Biochemist: The target is the IIA component of a PTS system from Lachnospiraceae: MVGVLIISHGTLCKGLVDSVSMVAGDIEQSKCISLLPGQEPGEFRETVTKALEALDTGMGVLVLTDLLGGTPFNTIAMLSQEYTVSVITGMNMAMGICTALQREADMSLEELSNLAEAAGHDGIKRLGIQKRGAAE

The starting design is a 91-residue minibinder: GGARRARIRRNARLLRGRLKTIVALMKLVRRVIRENPGLLSEQVVEGLEAIIEDWRATMRSAFEDASAATTDEEEKAALRRVYDRVTAEAN

A model of the two together, with the target as the first chain:
């Protein structure tokens, strides 16, 4: 089964996993890793590397992360030469819900990536509310 | 067996996964409406219902795009069955 790694600046990844568990249950074969304030980039890289090795059953790892160009993303980008990964930035709960509910044991990294990315976009909606006498 | 059947199964699974995720999200919004009678303004309820209908349109477009991407009639039929089944569950 494709592994799932959820990484972020600070505790955003832990909050996402916690919130997804309330709505859709646990994400099997997953880990979350926070980049901590002041943490050395090499220490973070080592922690991420160990997680990728633990999660990769030979089918690769889908990485959900917060910010394109941030240290979590850059770390994965550098490791992609050594590990089979797919990375989706701007992570949200719909991506997490998708990975909790729709991941199948024989689903490829590309298939799961396509589903999670689509879910992320599909889950973004704006409720158009206009308050009386003020806003549209 | 064979590459053709594997492709059809893969594409049907991708459509099903996307549609079922949307249905899960729709259920959350329907719960808001159902569990808060009289507590939401008419404008809020209308907006939530419009979001649900926008998701239905997305499901239809996902099916139409997937169906248009193939000339294989068995694949089109498999995609149609997925669409019909999952959208029935959305009720």
């Amino acid at each position: 089964m494709v592994g799932v790694l959820i990484i972020s600046h600070g505790t955003l990844c832990k909050g996402l996993v916690d919130s997804v568990s309330m709505v859709a249950g646990d994400i099997e074969q997953s880990k979350c890793i926070s980049l901590l304030p002041g943490q050395e980039p090499g220490e973070f890289r080592e922690t991420v590397t160990k997680a990728l090795e633990a999660l990769d059953t030979g089918m690769g790892v889908l990485v959900l992360t917060d910010l394109l160009g941030g240290t979590p993303f850059n770390t994965i980008a550098m490791l992609s030469q050594e590990y089979t990964v797919s990375v989706i930035t701007g992570m949200n709960m719909a991506m997490g819900i998708c990975t909790a509910l729709q991941r199948e044991a024989d689903m490829s990294l590309e298939e799961l990536s396509n589903l999670a990315e689509a879910a992320g976009h599909d889950g973004i909606k704006r409720l158009g509310i206009q308050k009386r006498g003020a806003a549209e | 067996g064979g590459a053709r059947r594997a492709r059809i199964r893969r594409n049907a699974r991708l459509l099903r996964g996307r549609l079922k995720t949307i249905v899960a999200l729709m259920k959350l919004v329907r719960r808001v409406i159902r569990e808060n009678p009289g507590l939401l303004s008419e404008q809020v309820v209308e907006g939530l219902e419009a979001i649900i209908e926008d998701w239905r349109a997305t499901m239809r477009s996902a099916f139409e795009d997937a169906s248009a991407a193939t000339t294989d009639e068995e694949e089109k039929a498999a995609l149609r069955r997925v669409y019909d089944r999952v959208t029935a569950e959305a009720n």

Where do they meet?

Structural biologist: The binder's first helix lies across target helices bearing Val23, Cys98, Leu115 and Ala118, and its arginines pair with the target's acidic Glu104, Asp106, Glu111 and Asp122. Its second helix meets a target loop carrying Lys125 and Leu127. These structures, and every effect on binding, are computed rather than measured.

Biochemist: Each candidate modifies the best binder so far, the incumbent, and is compared with it. What would you expect from alanine in place of Gly17 with phenylalanine in place of Leu25?

Structural biologist: Stronger predicted binding, so this becomes the incumbent. Both original residues, in the first helix, only graze the target. Ala17 now rests against target Gln102 and Leu115, while Phe25 covers target Ala94, Ile97, Asp122 and Gly123. Binder Arg10 gains a salt bridge to target Glu111, though binder Arg13 and Leu14 let go of target Met107 and Leu115, respectively. Better filling of the interface probably helps, and alanine suits a helix better than glycine, but the credit can't be divided.

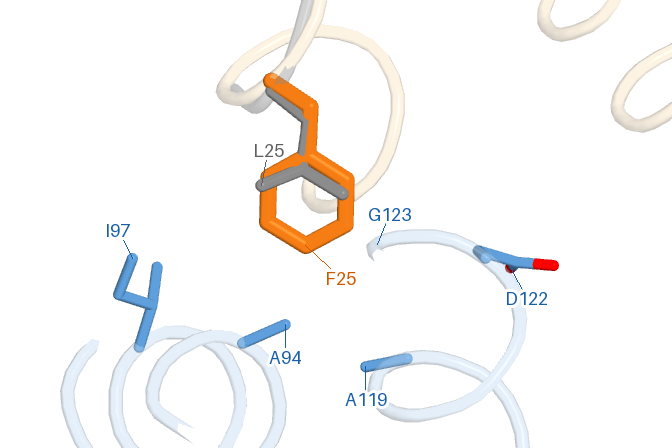
Phenylalanine (orange) in place of Leu25 (gray), with target Ala94, Ile97, Ala119, Asp122 and Gly123 (blue). The close-ups each come from a single predicted structure, whose polar contacts are dashed; the description keeps to bonds found in a majority of the models.

Biochemist: What is the net effect of glutamate in place of Arg85?

Structural biologist: A predicted gain in binding, and the substitution is kept. The position lies in the third helix, where neither side chain holds a contact with the target, so the interface doesn't explain the gain.

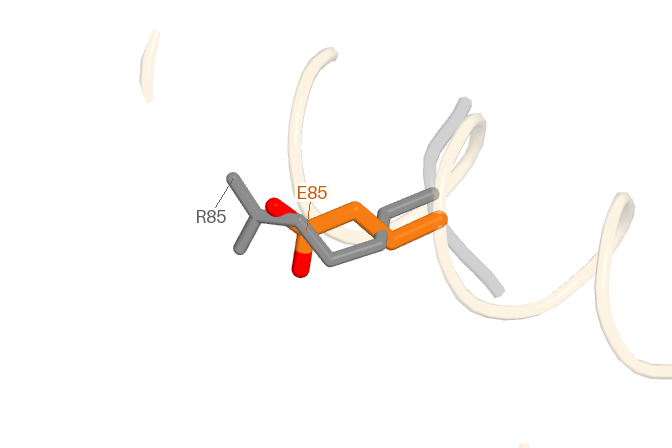
Glutamate in place of Arg85, with no target residue close enough to show.

Biochemist: Is binding lost with tyrosine in place of Gln43 and lysine in place of Ile51?

Structural biologist: Yes, predicted binding falls sharply, and the binder can't be placed reliably. Both positions are in the second helix. Gln43 has no settled partner, but Ile51 lies against target Lys125 and Leu127. Lysine there might spoil that nonpolar contact and repel the target's lysine, though the tyrosine could also contribute.

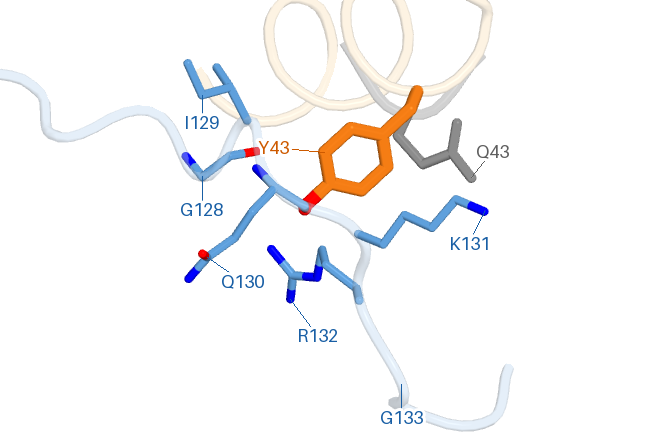
Tyrosine in place of Gln43, near target Ile129, Gln130 and Lys131.

Biochemist: What's the likely effect of glutamine in place of Asp54?

Structural biologist: A loss in predicted binding. Asp54, in the second helix, forms a salt bridge with target Lys125. Glutamine offers a hydrogen bond instead, which suggests that the negative charge is useful in this incumbent.

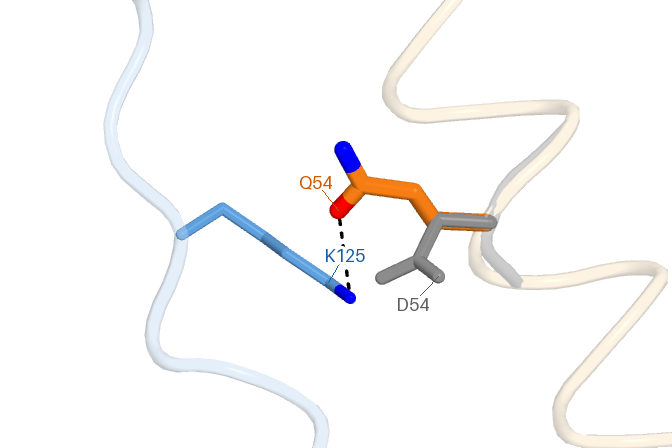
Glutamine in place of Asp54, beside target Lys125.

Biochemist: How would you expect binding to respond to leucine in place of Ala24 and proline in place of Leu28?

Structural biologist: It is predicted to weaken. Ala24 skims target Leu101, and the larger leucine still only skims that residue and target Ile97. Pro28 gives up leucine's contact with target Val23, while binder Phe25 trades target Ile97 for Ala119. Proline may distort the first helix, but its effect isn't isolated.

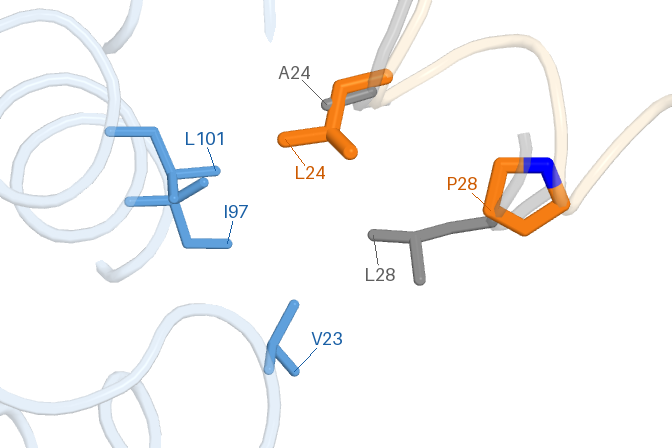
Leucine in place of Ala24 and proline in place of Leu28, with target Val23, Ile97 and Leu101.

Biochemist: What is the net result of tyrosine in place of Arg10 and leucine in place of Ile51?

Structural biologist: A large predicted loss, with no dependable model of the complex. Tyrosine cannot reproduce Arg10's salt bridge to target Glu111, and leucine, branched differently from isoleucine, may fit less well against target Lys125 and Leu127. Either could be responsible.

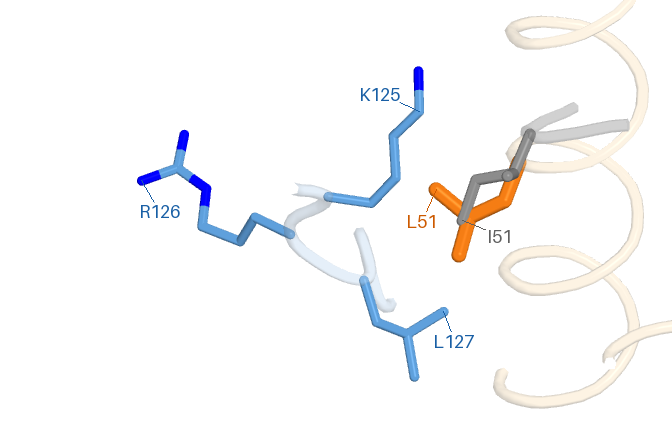
Leucine in place of Ile51, with target Lys125, Arg126 and Leu127.

Biochemist: Is binding lost with proline in place of Lys20?

Structural biologist: Yes, computed binding drops steeply, and the binder's position becomes uncertain. Lys20 only brushes target Gln102, so there is little contact to lose. More plausibly, proline, which lacks the backbone hydrogen needed for helical bonding, disrupts the middle of the first helix.

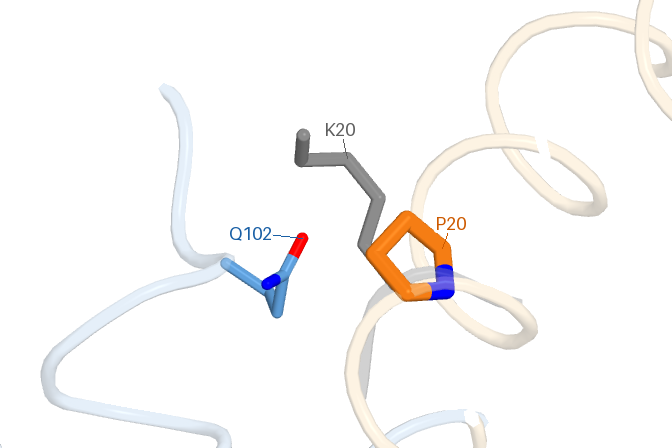
Proline in place of Lys20, near target Gln102.

Biochemist: What's likely with isoleucine in place of Leu14 and valine in place of Thr58?

Structural biologist: A large loss in predicted binding. Locally little changes: residue 14 still leans on target Glu111, and residue 58 still grazes target Asp122. However, binder Leu48 and Ile51 come off target Leu127, and binder Asp54 loses its salt bridge to target Lys125. The second helix seems to loosen its hold, though which substitution causes that is unclear.

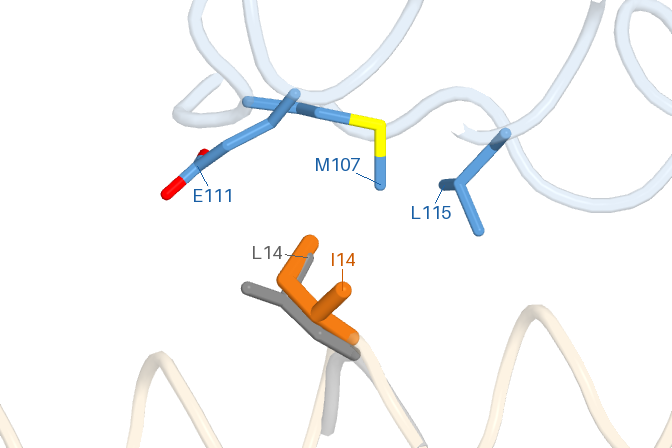
Isoleucine in place of Leu14, with target Met107, Glu111 and Leu115.

Biochemist: What would you expect from asparagine in place of Leu14 and aspartate in place of Ala24?

Structural biologist: Much weaker predicted binding, with no trustworthy arrangement of the pair. Leu14 sits against target Glu111, and Ala24 lies near target Leu101. Both replacements are polar and less favorable in a helix, and aspartate would bring a charge toward a hydrophobic side chain. Any of this might contribute.

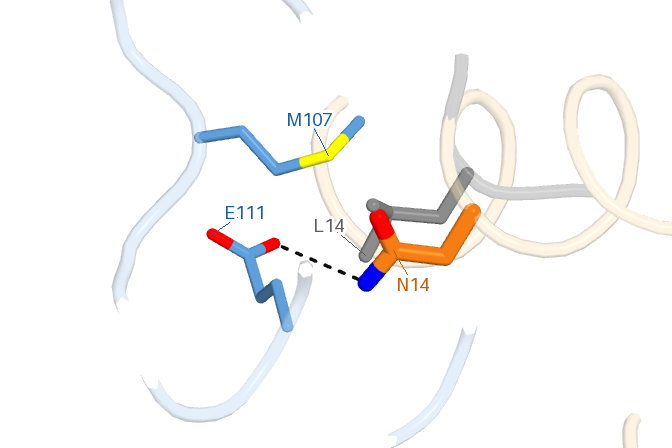
Asparagine in place of Leu14, with target Met107 and Glu111.

Biochemist: What is the net effect of leucine in place of Arg18?

Structural biologist: A large predicted loss, and the binder no longer docks convincingly. Arg18 reaches from the first helix across target Ala118 to form a salt bridge with target Asp122. Leucine offers nonpolar surface but neither that reach nor that charge. As the only substitution here, it points to an important role for this arginine.

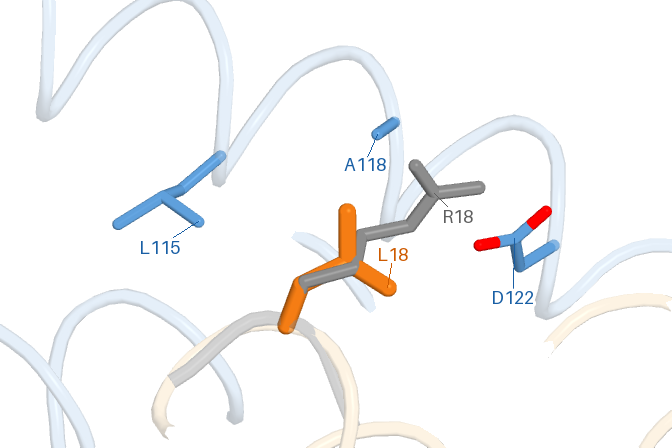
Leucine in place of Arg18, with target Leu115, Ala118 and Asp122.

Biochemist: Is binding lost with aspartate in place of Gln43 and valine in place of Ile51?

Structural biologist: Yes, modelled binding declines. Residue 43 has no lasting contact either way. Valine, one carbon smaller than isoleucine, keeps target Lys125 but loses target Leu127. That lost hydrophobic contact is a plausible cause, although the aspartate can't be excluded.

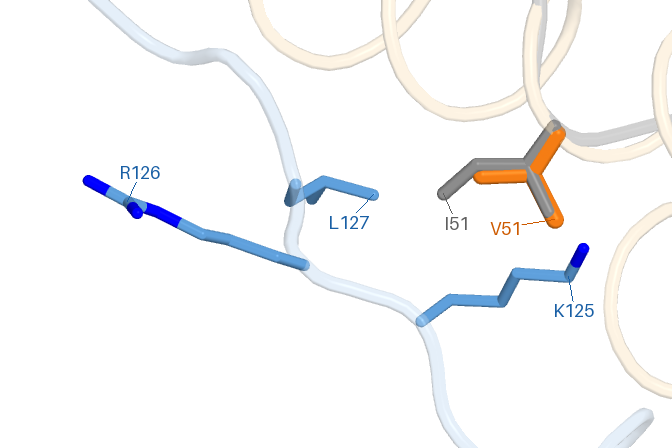
Valine in place of Ile51, with target Lys125, Arg126 and Leu127.

Biochemist: What's the likely effect of valine in place of Ile22 and asparagine in place of Asp54?

Structural biologist: A large drop in predicted binding. Ile22 presses against target Asp122, which the shorter valine scarcely reaches. Asparagine reduces the salt bridge with target Lys125 to a hydrogen bond. Weakening a contact on each helix may account for the size of the loss.

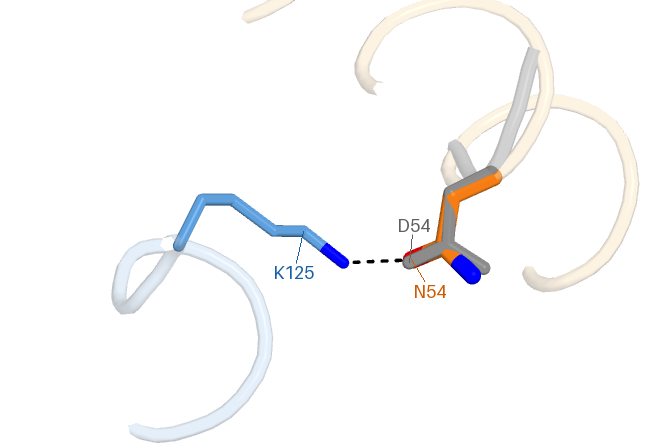
Asparagine in place of Asp54, beside target Lys125.

Biochemist: What would you expect valine in place of Ala24 and arginine in place of Leu39 to do?

Structural biologist: Strengthen binding, by the prediction, so this candidate becomes the incumbent. Val24 settles against target Leu101, which alanine only skims. Residue 39, in a binder loop, has no stable target contact before or after. Further along, binder Gln43 gains a hydrogen bond to target Gln130, and binder Val44 packs against that same residue. The added hydrophobic contact is an appealing explanation, but neither substitution appears alone.

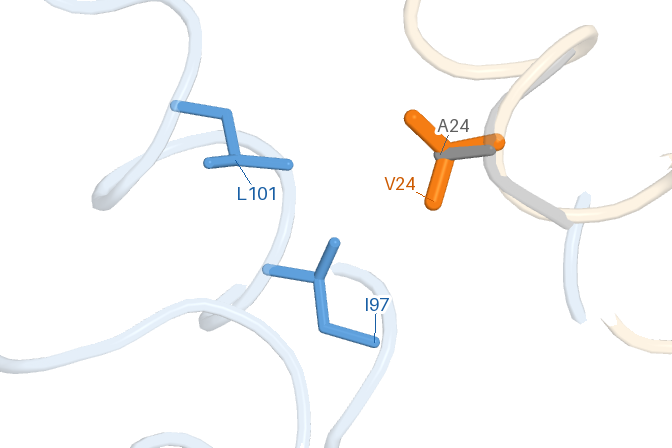
Valine in place of Ala24, with target Ile97 and Leu101.

Biochemist: What is the net effect of alanine in place of Arg18 and aspartate in place of Gln43?

Structural biologist: A predicted loss. Alanine gives up target Ala118 and the salt bridge to target Asp122, merely brushing target Leu115. Asp43 loses the hydrogen bond to target Gln130, only grazing it and neighboring Lys131. Binder Arg13 also loses its salt bridge to target Glu111. Both substitutions remove polar interactions, so both may matter.

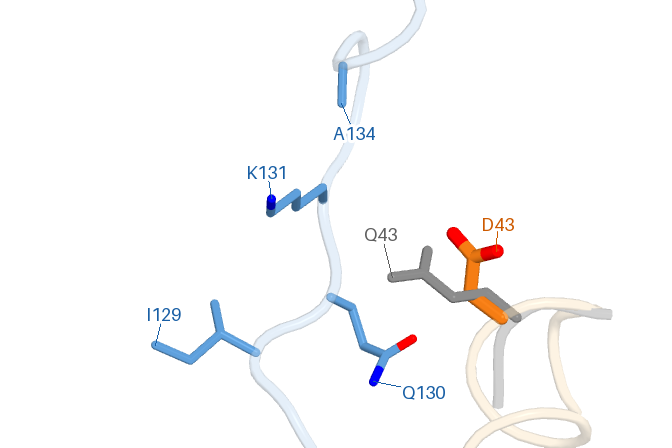
Aspartate in place of Gln43, with target Ile129, Gln130 and Lys131.

Biochemist: Is binding lost with leucine in place of Ile52 and glutamine in place of Asp54?

Structural biologist: No, predicted binding is about the same, and the incumbent stays. Residue 52 has no regular target partner in either form. In this incumbent Asp54 hardly reaches target Lys125, so there is no salt bridge to forfeit, which may be why glutamine is now tolerated. Gln54 lies against that lysine and hydrogen-bonds to it, while target Gln130 loses its hydrogen bond with binder Gln43 and its packing with binder Val44.

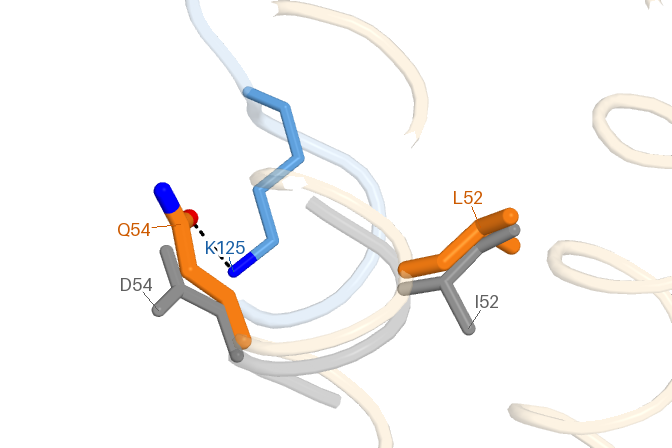
Glutamine in place of Asp54 and leucine in place of Ile52, with target Lys125.

Biochemist: What's likely with glutamine in place of both Arg30 and Asn91?

Structural biologist: No real change in predicted binding, so neither is kept. Residue 30, in the first helix, and residue 91, at the chain's end, make no persistent target contact before or after. Binder Gln43 loses its hydrogen bond to target Gln130, apparently at little cost.

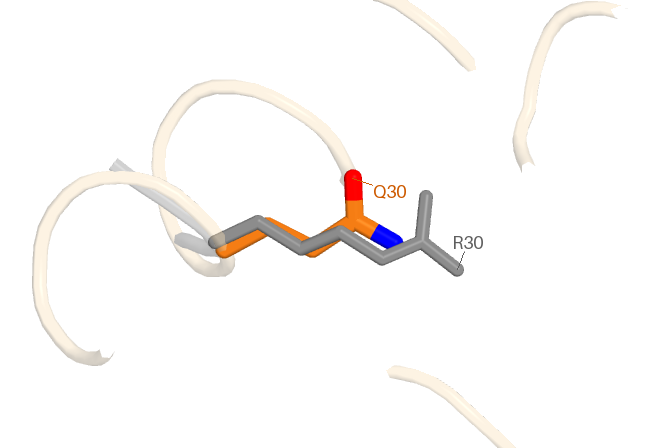
Glutamine in place of Arg30, with no target residue close enough to show.

Biochemist: What would you expect from valine in place of both Ala17 and Phe25?

Structural biologist: Far weaker predicted binding. Val17 keeps target Leu115 but loses target Gln102. Val25 only grazes target Ile97, abandoning the broad patch under the aromatic ring. Binder Arg18 and Val24 pick up target Leu115 and Ile97, respectively, while binder Arg13 loses its salt bridge to target Glu111. Valine may be too bulky at 17, too small at 25, or both.

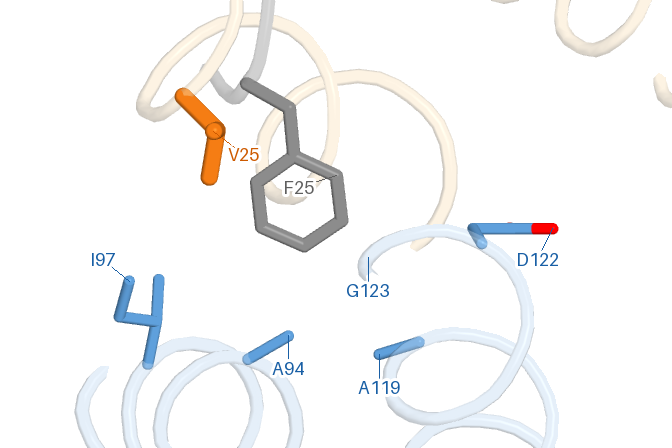
Valine in place of Phe25, with target Ala94, Ile97, Ala119, Asp122 and Gly123.

Biochemist: What is the net result of glutamine in place of both Arg30 and Asp54?

Structural biologist: Essentially no predicted effect, so the incumbent stands. Residue 30 still has no steady partner. Gln54 turns a glancing contact with target Lys125 into a hydrogen bond, while binder Gln43 loses its bond to target Gln130. Again, glutamine seems acceptable at 54 when it displaces no salt bridge.

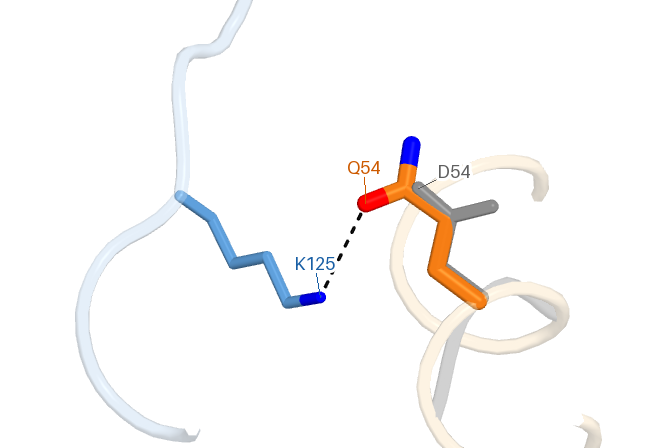
Glutamine in place of Asp54, next to target Lys125.

Biochemist: Is binding lost with threonine in place of Ala17 and methionine in place of Leu28?

Structural biologist: Yes, predicted binding falls a long way. Residue 17 still meets target Gln102 and Leu115, and residue 28 still meets target Val23, so the local contacts don't explain it. Elsewhere, binder Arg13 loses its salt bridge to target Glu111, and binder Gln43 its hydrogen bond to target Gln130. Threonine, like valine, branches close to the backbone and might crowd position 17, but both come with a second substitution.

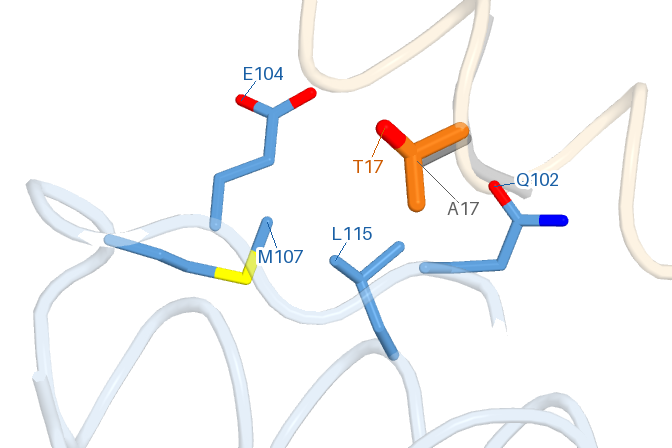
Threonine in place of Ala17, with target Gln102, Glu104, Met107 and Leu115.

Biochemist: Which design is best overall?

Structural biologist: The one carrying Ala17, Val24, Phe25, Arg39 and Glu85. It is predicted to bind far better than the starting design, and its interface is modelled with confidence. Its sequence is: GGARRARIRRNARLLRARLKTIVVFMKLVRRVIRENPGRLSEQVVEGLEAIIEDWRATMRSAFEDASAATTDEEEKAALRRVYDEVTAEAN

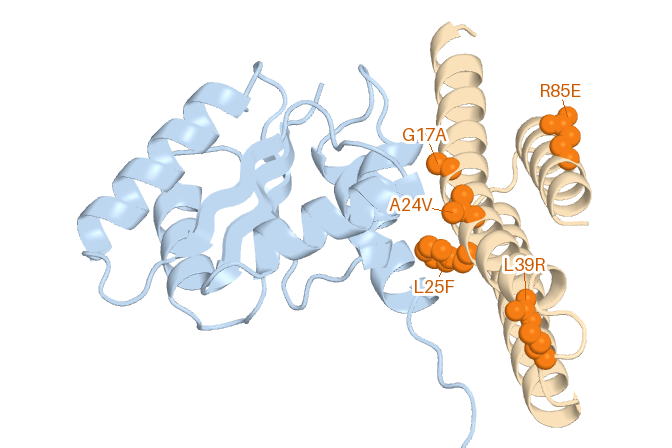
The whole final complex, with the target pale blue, the binder pale orange and side chains that differ from the start as orange spheres.

Biochemist: So what does this target want from a binder?

Structural biologist: The predictions favor a first helix that combines positive charge with closely fitted nonpolar side chains. Binder Arg10, Arg13 and Arg18 engage the target's Glu104, Asp106, Glu111 and Asp122, with the clearest evidence for Arg18. Size appears to matter along the same face: a small alanine at 17 against target Gln102 and Leu115, valine at 24 against target Leu101, and an aromatic ring at 25 over target Ala94, Ile97, Asp122 and Gly123. These preferences all come from paired substitutions. Binder Leu14, Thr21, Ile22 and Leu28 complete that surface.

On the second helix, the predictions favor Ile51 against target Lys125 and Leu127. Binder Trp55, never varied, hydrogen-bonds to the backbone of target Asp122. An acid at binder position 54 seems useful only when it pairs with target Lys125, and the hydrogen bond from binder Gln43 to target Gln130 looks dispensable.

They argue against proline in the first helix, removing the arginines that meet the target's acids, shortening side chains that already fit, and putting polar or charged groups at nonpolar contacts. Even changes in branching at binder positions 14, 17 and 51 deserve caution, since each appears in a candidate with a large predicted loss.